Client: An isoleucine followed by two glutamates marks one part of this site on fibroblast growth factor, our target. Here are the sequences.

Target: MRRRLWLGLVWLLLAQEPDAPTALRRVRNYPHLEGDVRWRRLFSSTHFFLRVDPTGRVQGTRWRHSLESVVEIRSVRVGVVVIKAAYSGFYVAMNRRGRLYGSRVYTVDCRFQERIEENGYNTYAALRWRHHGQPMFLALDRRGAPRPGGRTQRHHLSTHFLPVLVS

Starting minibinder: QDDFDRREFEALARAIDRFEDGDDGDDALERARLKVMRKMIQRLKRMIASGASPRDLAPYFRKLRTIYQNVLFERALRRAQ

Modelled complex:
Amino acid sequence: MRRRLWLGLVWLLLAQEPDAPTALRRVRNYPHLEGDVRWRRLFSSTHFFLRVDPTGRVQGTRWRHSLESVVEIRSVRVGVVVIKAAYSGFYVAMNRRGRLYGSRVYTVDCRFQERIEENGYNTYAALRWRHHGQPMFLALDRRGAPRPGGRTQRHHLSTHFLPVLVS
Amino acid sequence: QDDFDRREFEALARAIDRFEDGDDGDDALERARLKVMRKMIQRLKRMIASGASPRDLAPYFRKLRTIYQNVLFERALRRAQ
């Protein structure tokens, strides 16, 4: 029953792509990616679940069962992941200026360095972009809003996430 | 080799070994999961001693990490109550 709902949503997203052969080709043309695919919710140390809303805005929610907080985390190489909102198909992305956003297209902005920190939480640093030579991290502040990447630090709890099983 | 990092495993094993018991009686599930994780650590240590490759170790390490991160999540939810 749940598997049918998931497959139906995937089919619906694929059928809505304006250039379906190109979009399908990009998804299908990563056959050599070695890594797991994980379905998770990302829970921040600030007690919000990462969510991408229907307009592609990256936000936090306290709603544990929100469908918009379900993400696909795919390893594209050792320590490098792509995070995609499972229902809307938006990739979590960070641009050169450190803004978090949802991208409909897979780009370099969508790649993050995933690390497990000593407290057991993960951090996600933008792979391509830095701020004054410092890495910029996926972060949710104490209000559940995305923190600009230029105002993030590896050891600040706003950058710490637990990838939680979807149940 | 790329899927398993021995230093990360050793750090995780130390963190689990030092993990405080949770609230008395209120968290028997957490204690049971800690027992399972400690057994998984011993299995990984035996596999390493037997010469298992990083590729063979990676699935077990990922499972251990997943279980631990869910224990941390459940504890974080309880402490916020």
């Amino acid at each position: 029953m749940r598997r049918r709902l998931w497959l139906g949503l995937v089919w619906l997203l694929l059928a809505q792509e304006p250039d379906a052969p190109t979009a399908l080709r990009r998804v299908r043309n990563y056959p050599h990616l070695e890594g797991d695919v994980r379905w998770r919710r990302l829970f921040s140390s600030t007690h919000f679940f990462l969510r991408v809303d229907p307009t592609g805005r990256v936000q936090g929610t306290r709603w544990r069962h929100s469908l918009e907080s379900v993400v696909e985390i795919r390893s594209v190489r050792v320590g490098v992941v792509v995070i995609k909102a499972a229902y809307s198909g938006f990739y979590v992305a960070m641009n050169r200026r450190g803004r978090l956003y949802g991208s409909r297209v897979y780009t370099v902005d969508c790649r993050f360095q995933e690390r497990i920190e000593e407290n057991g939480y993960n951090t996600y640093a933008a792979l391509r972009w830095r701020h004054h030579g410092q890495p910029m991290f996926l972060a949710l502040d104490r209000r559940g809003a995305p923190r600009p990447g230029g105002r993030t630090q590896r050891h600040h709890l706003s950058t710490h996430f637990l990838p939680v099983l979807v149940s | 080799q790329d899927d398993f990092d021995r230093r990360e495993f050793e750090a995780l094993a130390r963190a689990i070994d030092r993990f405080e018991d949770g609230d008395d009686g209120d968290d028997a599930l957490e204690r049971a999961r800690l027992k399972v994780m400690r057994k998984m650590i011993q299995r990984l240590k035996r596999m390493i001693a037997s010469g298992a490759s990083p590729r063979d170790l990676a699935p077990y390490f990922r499972k251990l990490r997943t279980i631990y991160q869910n224990v941390l999540f459940e504890r974080a939810l309880r402490r916020a109550q």

Consultant: That is target I116, which the binder's first and third helices both touch. The third also meets a hydrophobic patch around target F43, F49 and V164. Every structure and binding effect here is a computed estimate, not a measurement.

Client: Each variant mutates the parent, the best binder so far. What's the effect of R33V with D56E?

Consultant: Positive, by prediction, so both are kept. Neither position, in helices 2 and 3 respectively, holds a steady target contact before or after. The binder shifts, its N70 gaining a hydrogen bond to the target's L165 backbone and its E74 meeting target W6, so the benefit seems indirect.

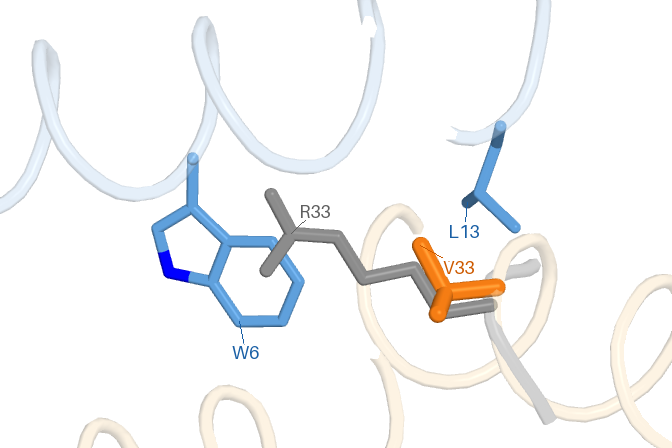
R33V near target W6 and L13, with the old binder overlaid on the new pose, the old side chain gray, the new orange and target residues blue. These views use one predicted model apiece and draw its polar contacts as dashes; the text goes by what most predictions agree on, which may be fewer bonds.

Client: How does R14H with R62K stack up against the parent?

Consultant: Roughly level in predicted binding, so the parent stays. Helix 1's R14 gives up a salt bridge to target E118, and helix 3's R62 a faint touch on target E34. Neither contact appears essential.

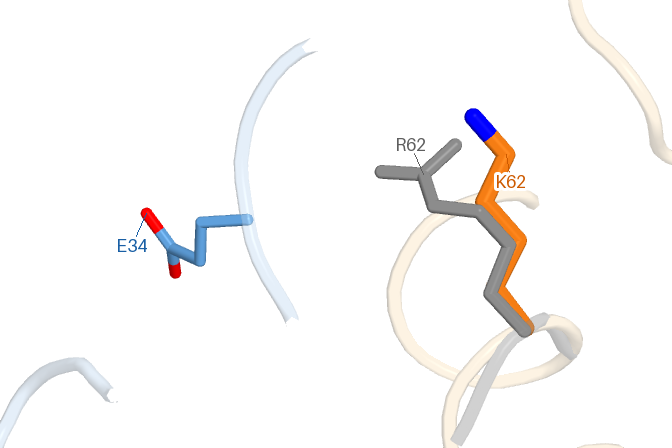
R62K with target E34.

Client: Could T66H, F73L and R78Q together weaken the interaction?

Consultant: Yes, they likely weaken it greatly, leaving no reliable predicted placement. All lie in helix 3. T66 rested on target L165, F73 lay against target F43, F49, R64 and V164, and R78 had no lasting contact. Leucine may cover that patch poorly, or histidine may crowd L165; the effects can't be separated.

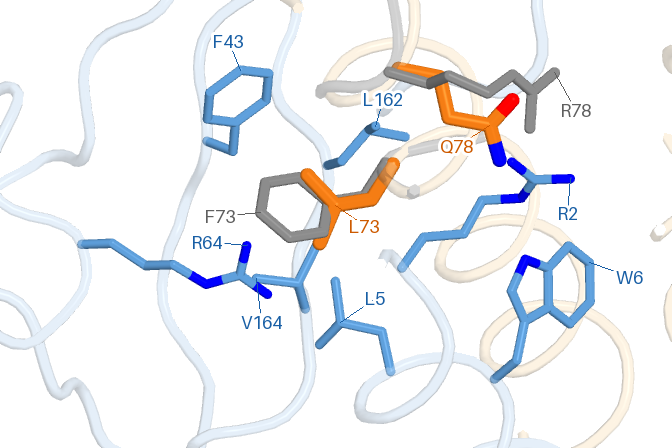
F73L and R78Q with surrounding target residues, including F43, R64 and V164.

Client: Is T66S with I67L a neutral change?

Consultant: No, it's predicted to be detrimental. Both leucine and isoleucine at 67 contact target L13, but serine only grazes the target L165 that threonine leaned on, and the binder shifts. Threonine's extra methyl may supply useful packing, though I67L could contribute to the loss.

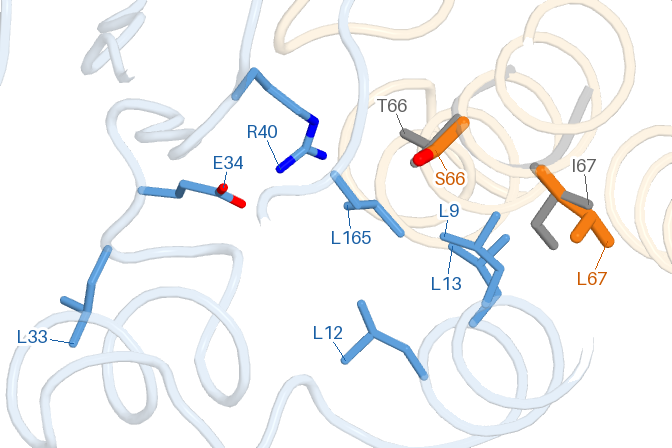
T66S and I67L near target L13, R40 and L165.

Client: Does A11T reduce affinity?

Consultant: No, it raises predicted affinity and joins the parent. This helix 1 alanine scarcely reached target E118, whereas threonine nestles against target I116, E117 and E118. Its branched, partly polar side chain plausibly suits that mixed surface, outweighing binder R65's lost contact with I116.

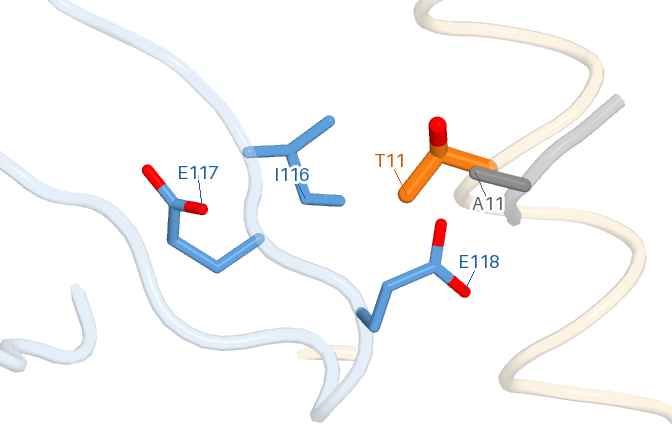
A11T with target I116, E117 and E118.

Client: Does R62Q with Q69R strengthen the binder's hold?

Consultant: No, modelled binding gets much weaker. Q69, in helix 3, hydrogen bonds to target N122 and the G120 backbone while lying against target L162 and P163. Arginine keeps all but the G120 bond, and binder E8 and N70 also lose their bonds to the target backbone. Since position 62 loses only a marginal contact, I suspect the longer, charged residue at 69.

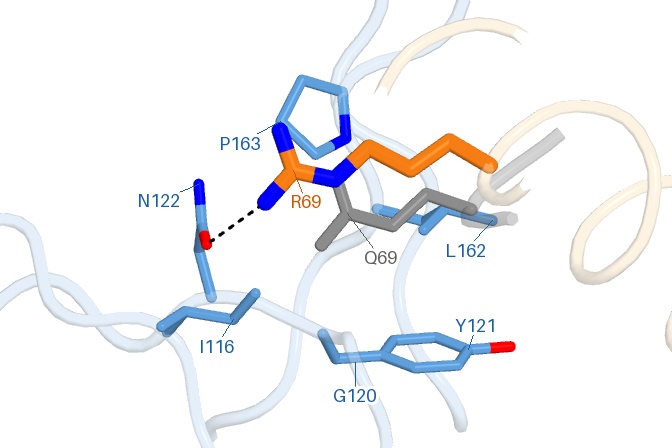
Q69R with target G120, N122, L162 and P163.

Client: What does L29F with Q69M do to binding?

Consultant: Negative, the prediction says. Position 29, in helix 2, trades target W6 for L7. Methionine at 69 keeps the packing and adds target I116, but forfeits both hydrogen bonds. Extra nonpolar contact may not replace glutamine's amide, although L29F could share the blame.

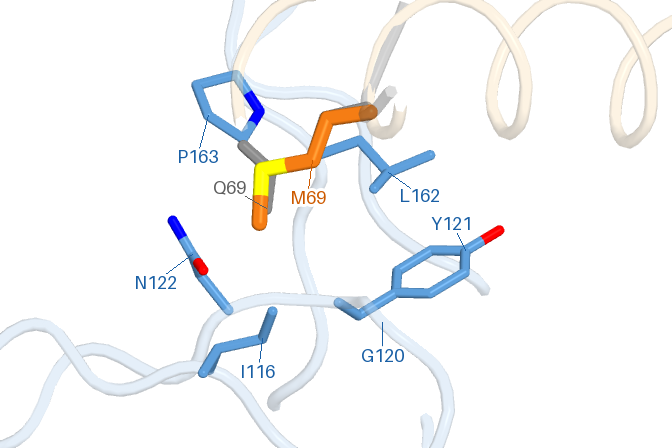
Q69M with target I116, G120, N122, L162 and P163.

Client: How does F73Y alone compare with the parent?

Consultant: About level in computed binding, so it isn't adopted here. Both rings sit against target F43, F49 and V164. The patch seems to tolerate the hydroxyl without rewarding it.

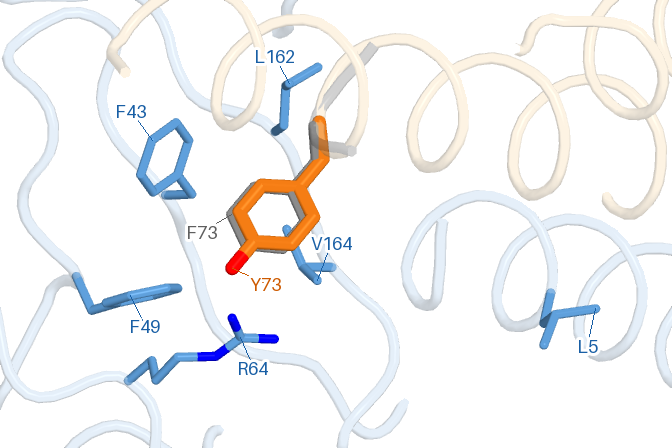
F73Y with target F43, F49 and V164.

Client: Could E8T, P59R and N70F weaken the interaction?

Consultant: Yes, the predicted weakening is large. Helix 1's E8 hydrogen bonded to the target's I116 backbone; the shorter threonine has no stable contact. In helix 3, phenylalanine at 70 abandons the L165 backbone bond for target L5, W6 and L9, while position 59 makes only glancing contacts either way. The binder shifts, and its T11 and L12 leave I116. New hydrophobic contacts apparently don't repay the lost anchors.

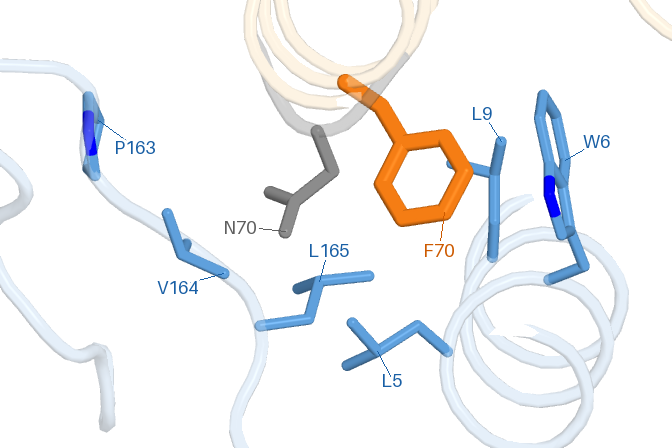
N70F with target L5, W6, L9 and L165.

Client: Is R14A with A76Y neutral for binding?

Consultant: Yes, neutral as predicted, and the parent stands. Tyrosine, late in helix 3, presses on target F43 and H47, which alanine only skimmed. Meanwhile, binder positions 14 and 18 both lose salt bridges to target E118. Gain and loss may cancel, or both may be small.

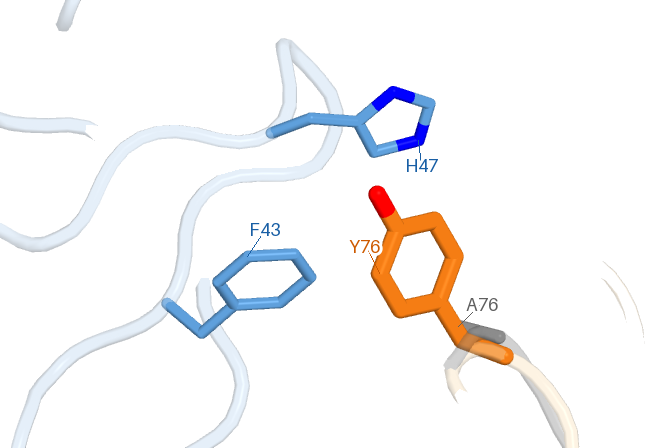
A76Y with target F43 and H47.

Client: Do L29E, F73Y and A76V together reduce affinity?

Consultant: No, they raise predicted affinity, and all three carry forward. Position 29 leaves target W6 and just brushes R4 and L5. Y73 keeps the ring's contacts, V76 lightly meets target F43, H47 and Y121, and binder Y68 settles onto target G120. F73Y was neutral alone, hinting at the other two or the combination, but the contacts don't settle it.

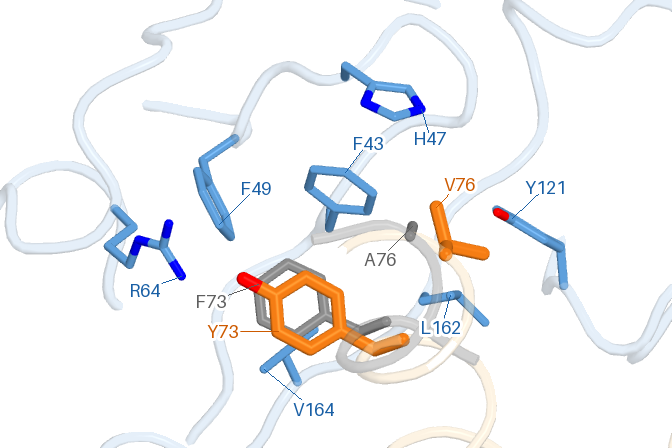
F73Y and A76V with target F43, H47, F49, Y121 and V164.

Client: Do D3G, E8Q and N70Q strengthen the hold?

Consultant: No, predicted binding stays roughly where it was, so we keep the parent. Glycine removes a loop's negative charge near target D36. Despite a shift in the binder, the glutamines preserve the bonds to the target's I116 and L165 backbones, suggesting that those bonds matter more than the exact side chains.

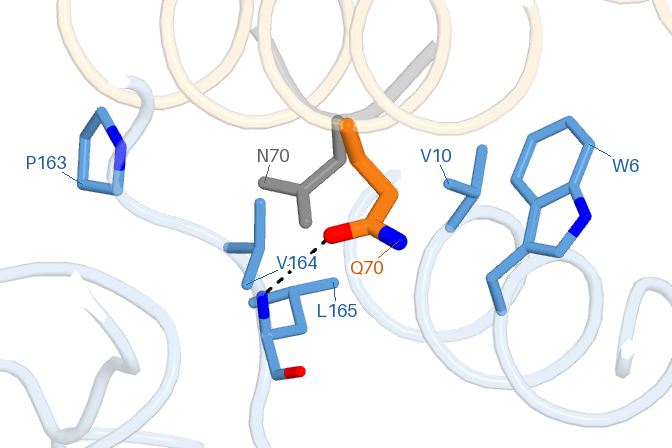
N70Q with target W6 and L165.

Client: What's the verdict on A15H?

Consultant: Negative for predicted binding. This helix 1 alanine sat lightly by target E118 and G120. Histidine gains packing and a backbone hydrogen bond at target N119, but binder T11 loses I116 and R18 loses its packing and salt bridge with E118. The bulkier ring probably displaces its neighbors.

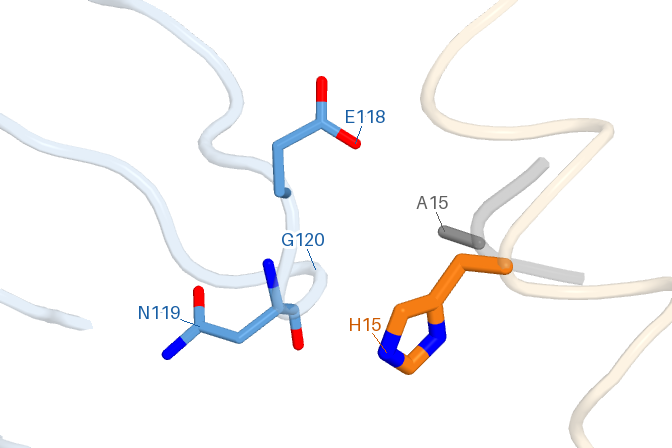
A15H with target E118, N119 and G120.

Client: How does the variant with R18K, A28N and Y68I stack up?

Consultant: Far behind the parent in predicted binding. R18 gave target E118 packing, a salt bridge and a backbone hydrogen bond; lysine keeps none, despite its charge. Isoleucine at 68 loses target G120, and binder L72 slips off Y121. Position 28 has no steady contact either way. Arginine's reach and tyrosine's broad ring may both matter, but neither is isolated.

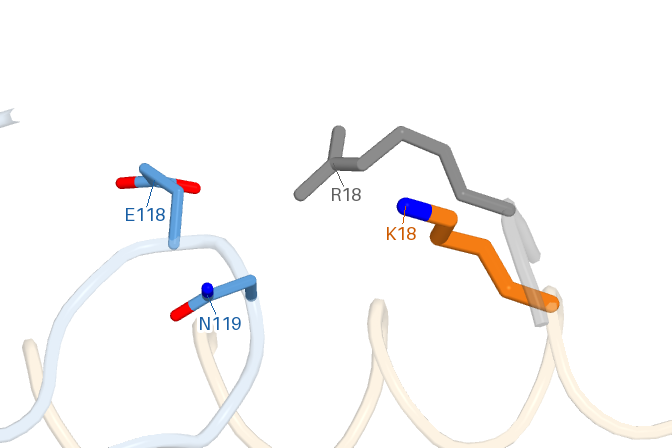
R18K with target E118 and N119.

Client: Could E8Q, R62Q and A80S weaken the interaction?

Consultant: Unlikely; predicted binding stays similar, so the parent remains. The binder shifts, but Q8 retains the bond to the target's I116 backbone and adds packing against R115. Position 62 gives up a salt bridge to target D36, apparently at little cost, and position 80 only grazes target H47 as either residue.

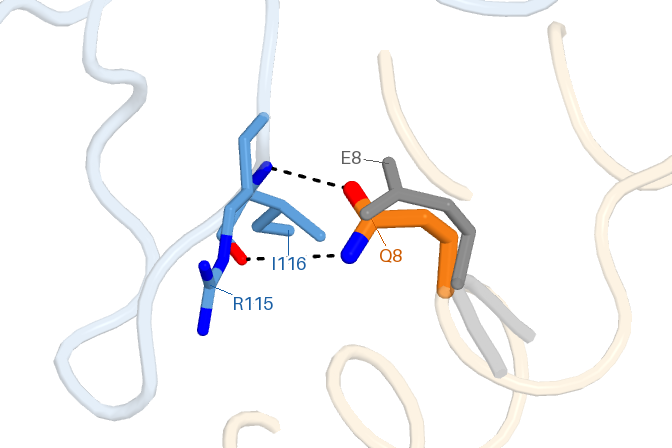
E8Q with target R115 and I116.

Client: Which design is best overall?

Consultant: The one carrying A11T, L29E, R33V, D56E, F73Y and A76V. It has a confidently modelled interface and is predicted to bind far better than the start.

Final minibinder: QDDFDRREFETLARAIDRFEDGDDGDDAEERAVLKVMRKMIQRLKRMIASGASPRELAPYFRKLRTIYQNVLYERVLRRAQ

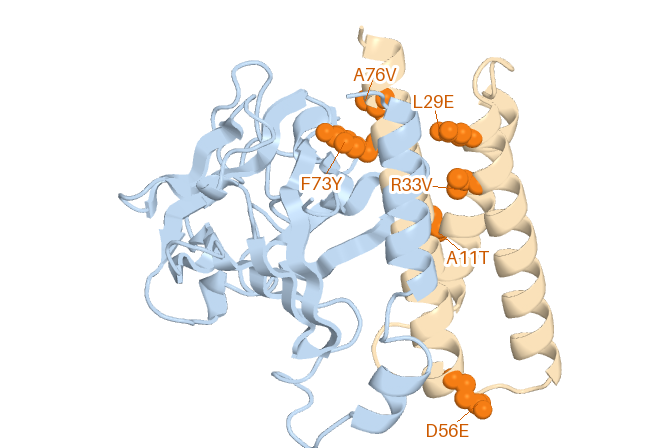
The whole final complex, with the target pale blue, the binder pale orange and side chains that differ from the start as orange spheres.

Client: What does this target want from a binder?

Consultant: On helix 3, the predictions favor glutamine at 69 bonding to target G120 and N122, and phenylalanine or tyrosine at 73 on the F43, F49 and V164 patch. Threonine at 66 and an amide at 70 hold target L165, while tyrosine at 68 and leucine at 72 cover target G120.

On helix 1, they favor glutamate or glutamine at 8 reaching the target's I116 backbone, threonine at 11, a small residue at 15 and arginine at 18 against target E118. The salt bridges from 14 and 62 look dispensable.

They argue against bulk at 15 and against trading hydrogen bonds at 69 or 70 for nonpolar contact. Only positions 11, 15 and 73 were changed singly, so the other preferences are less certain.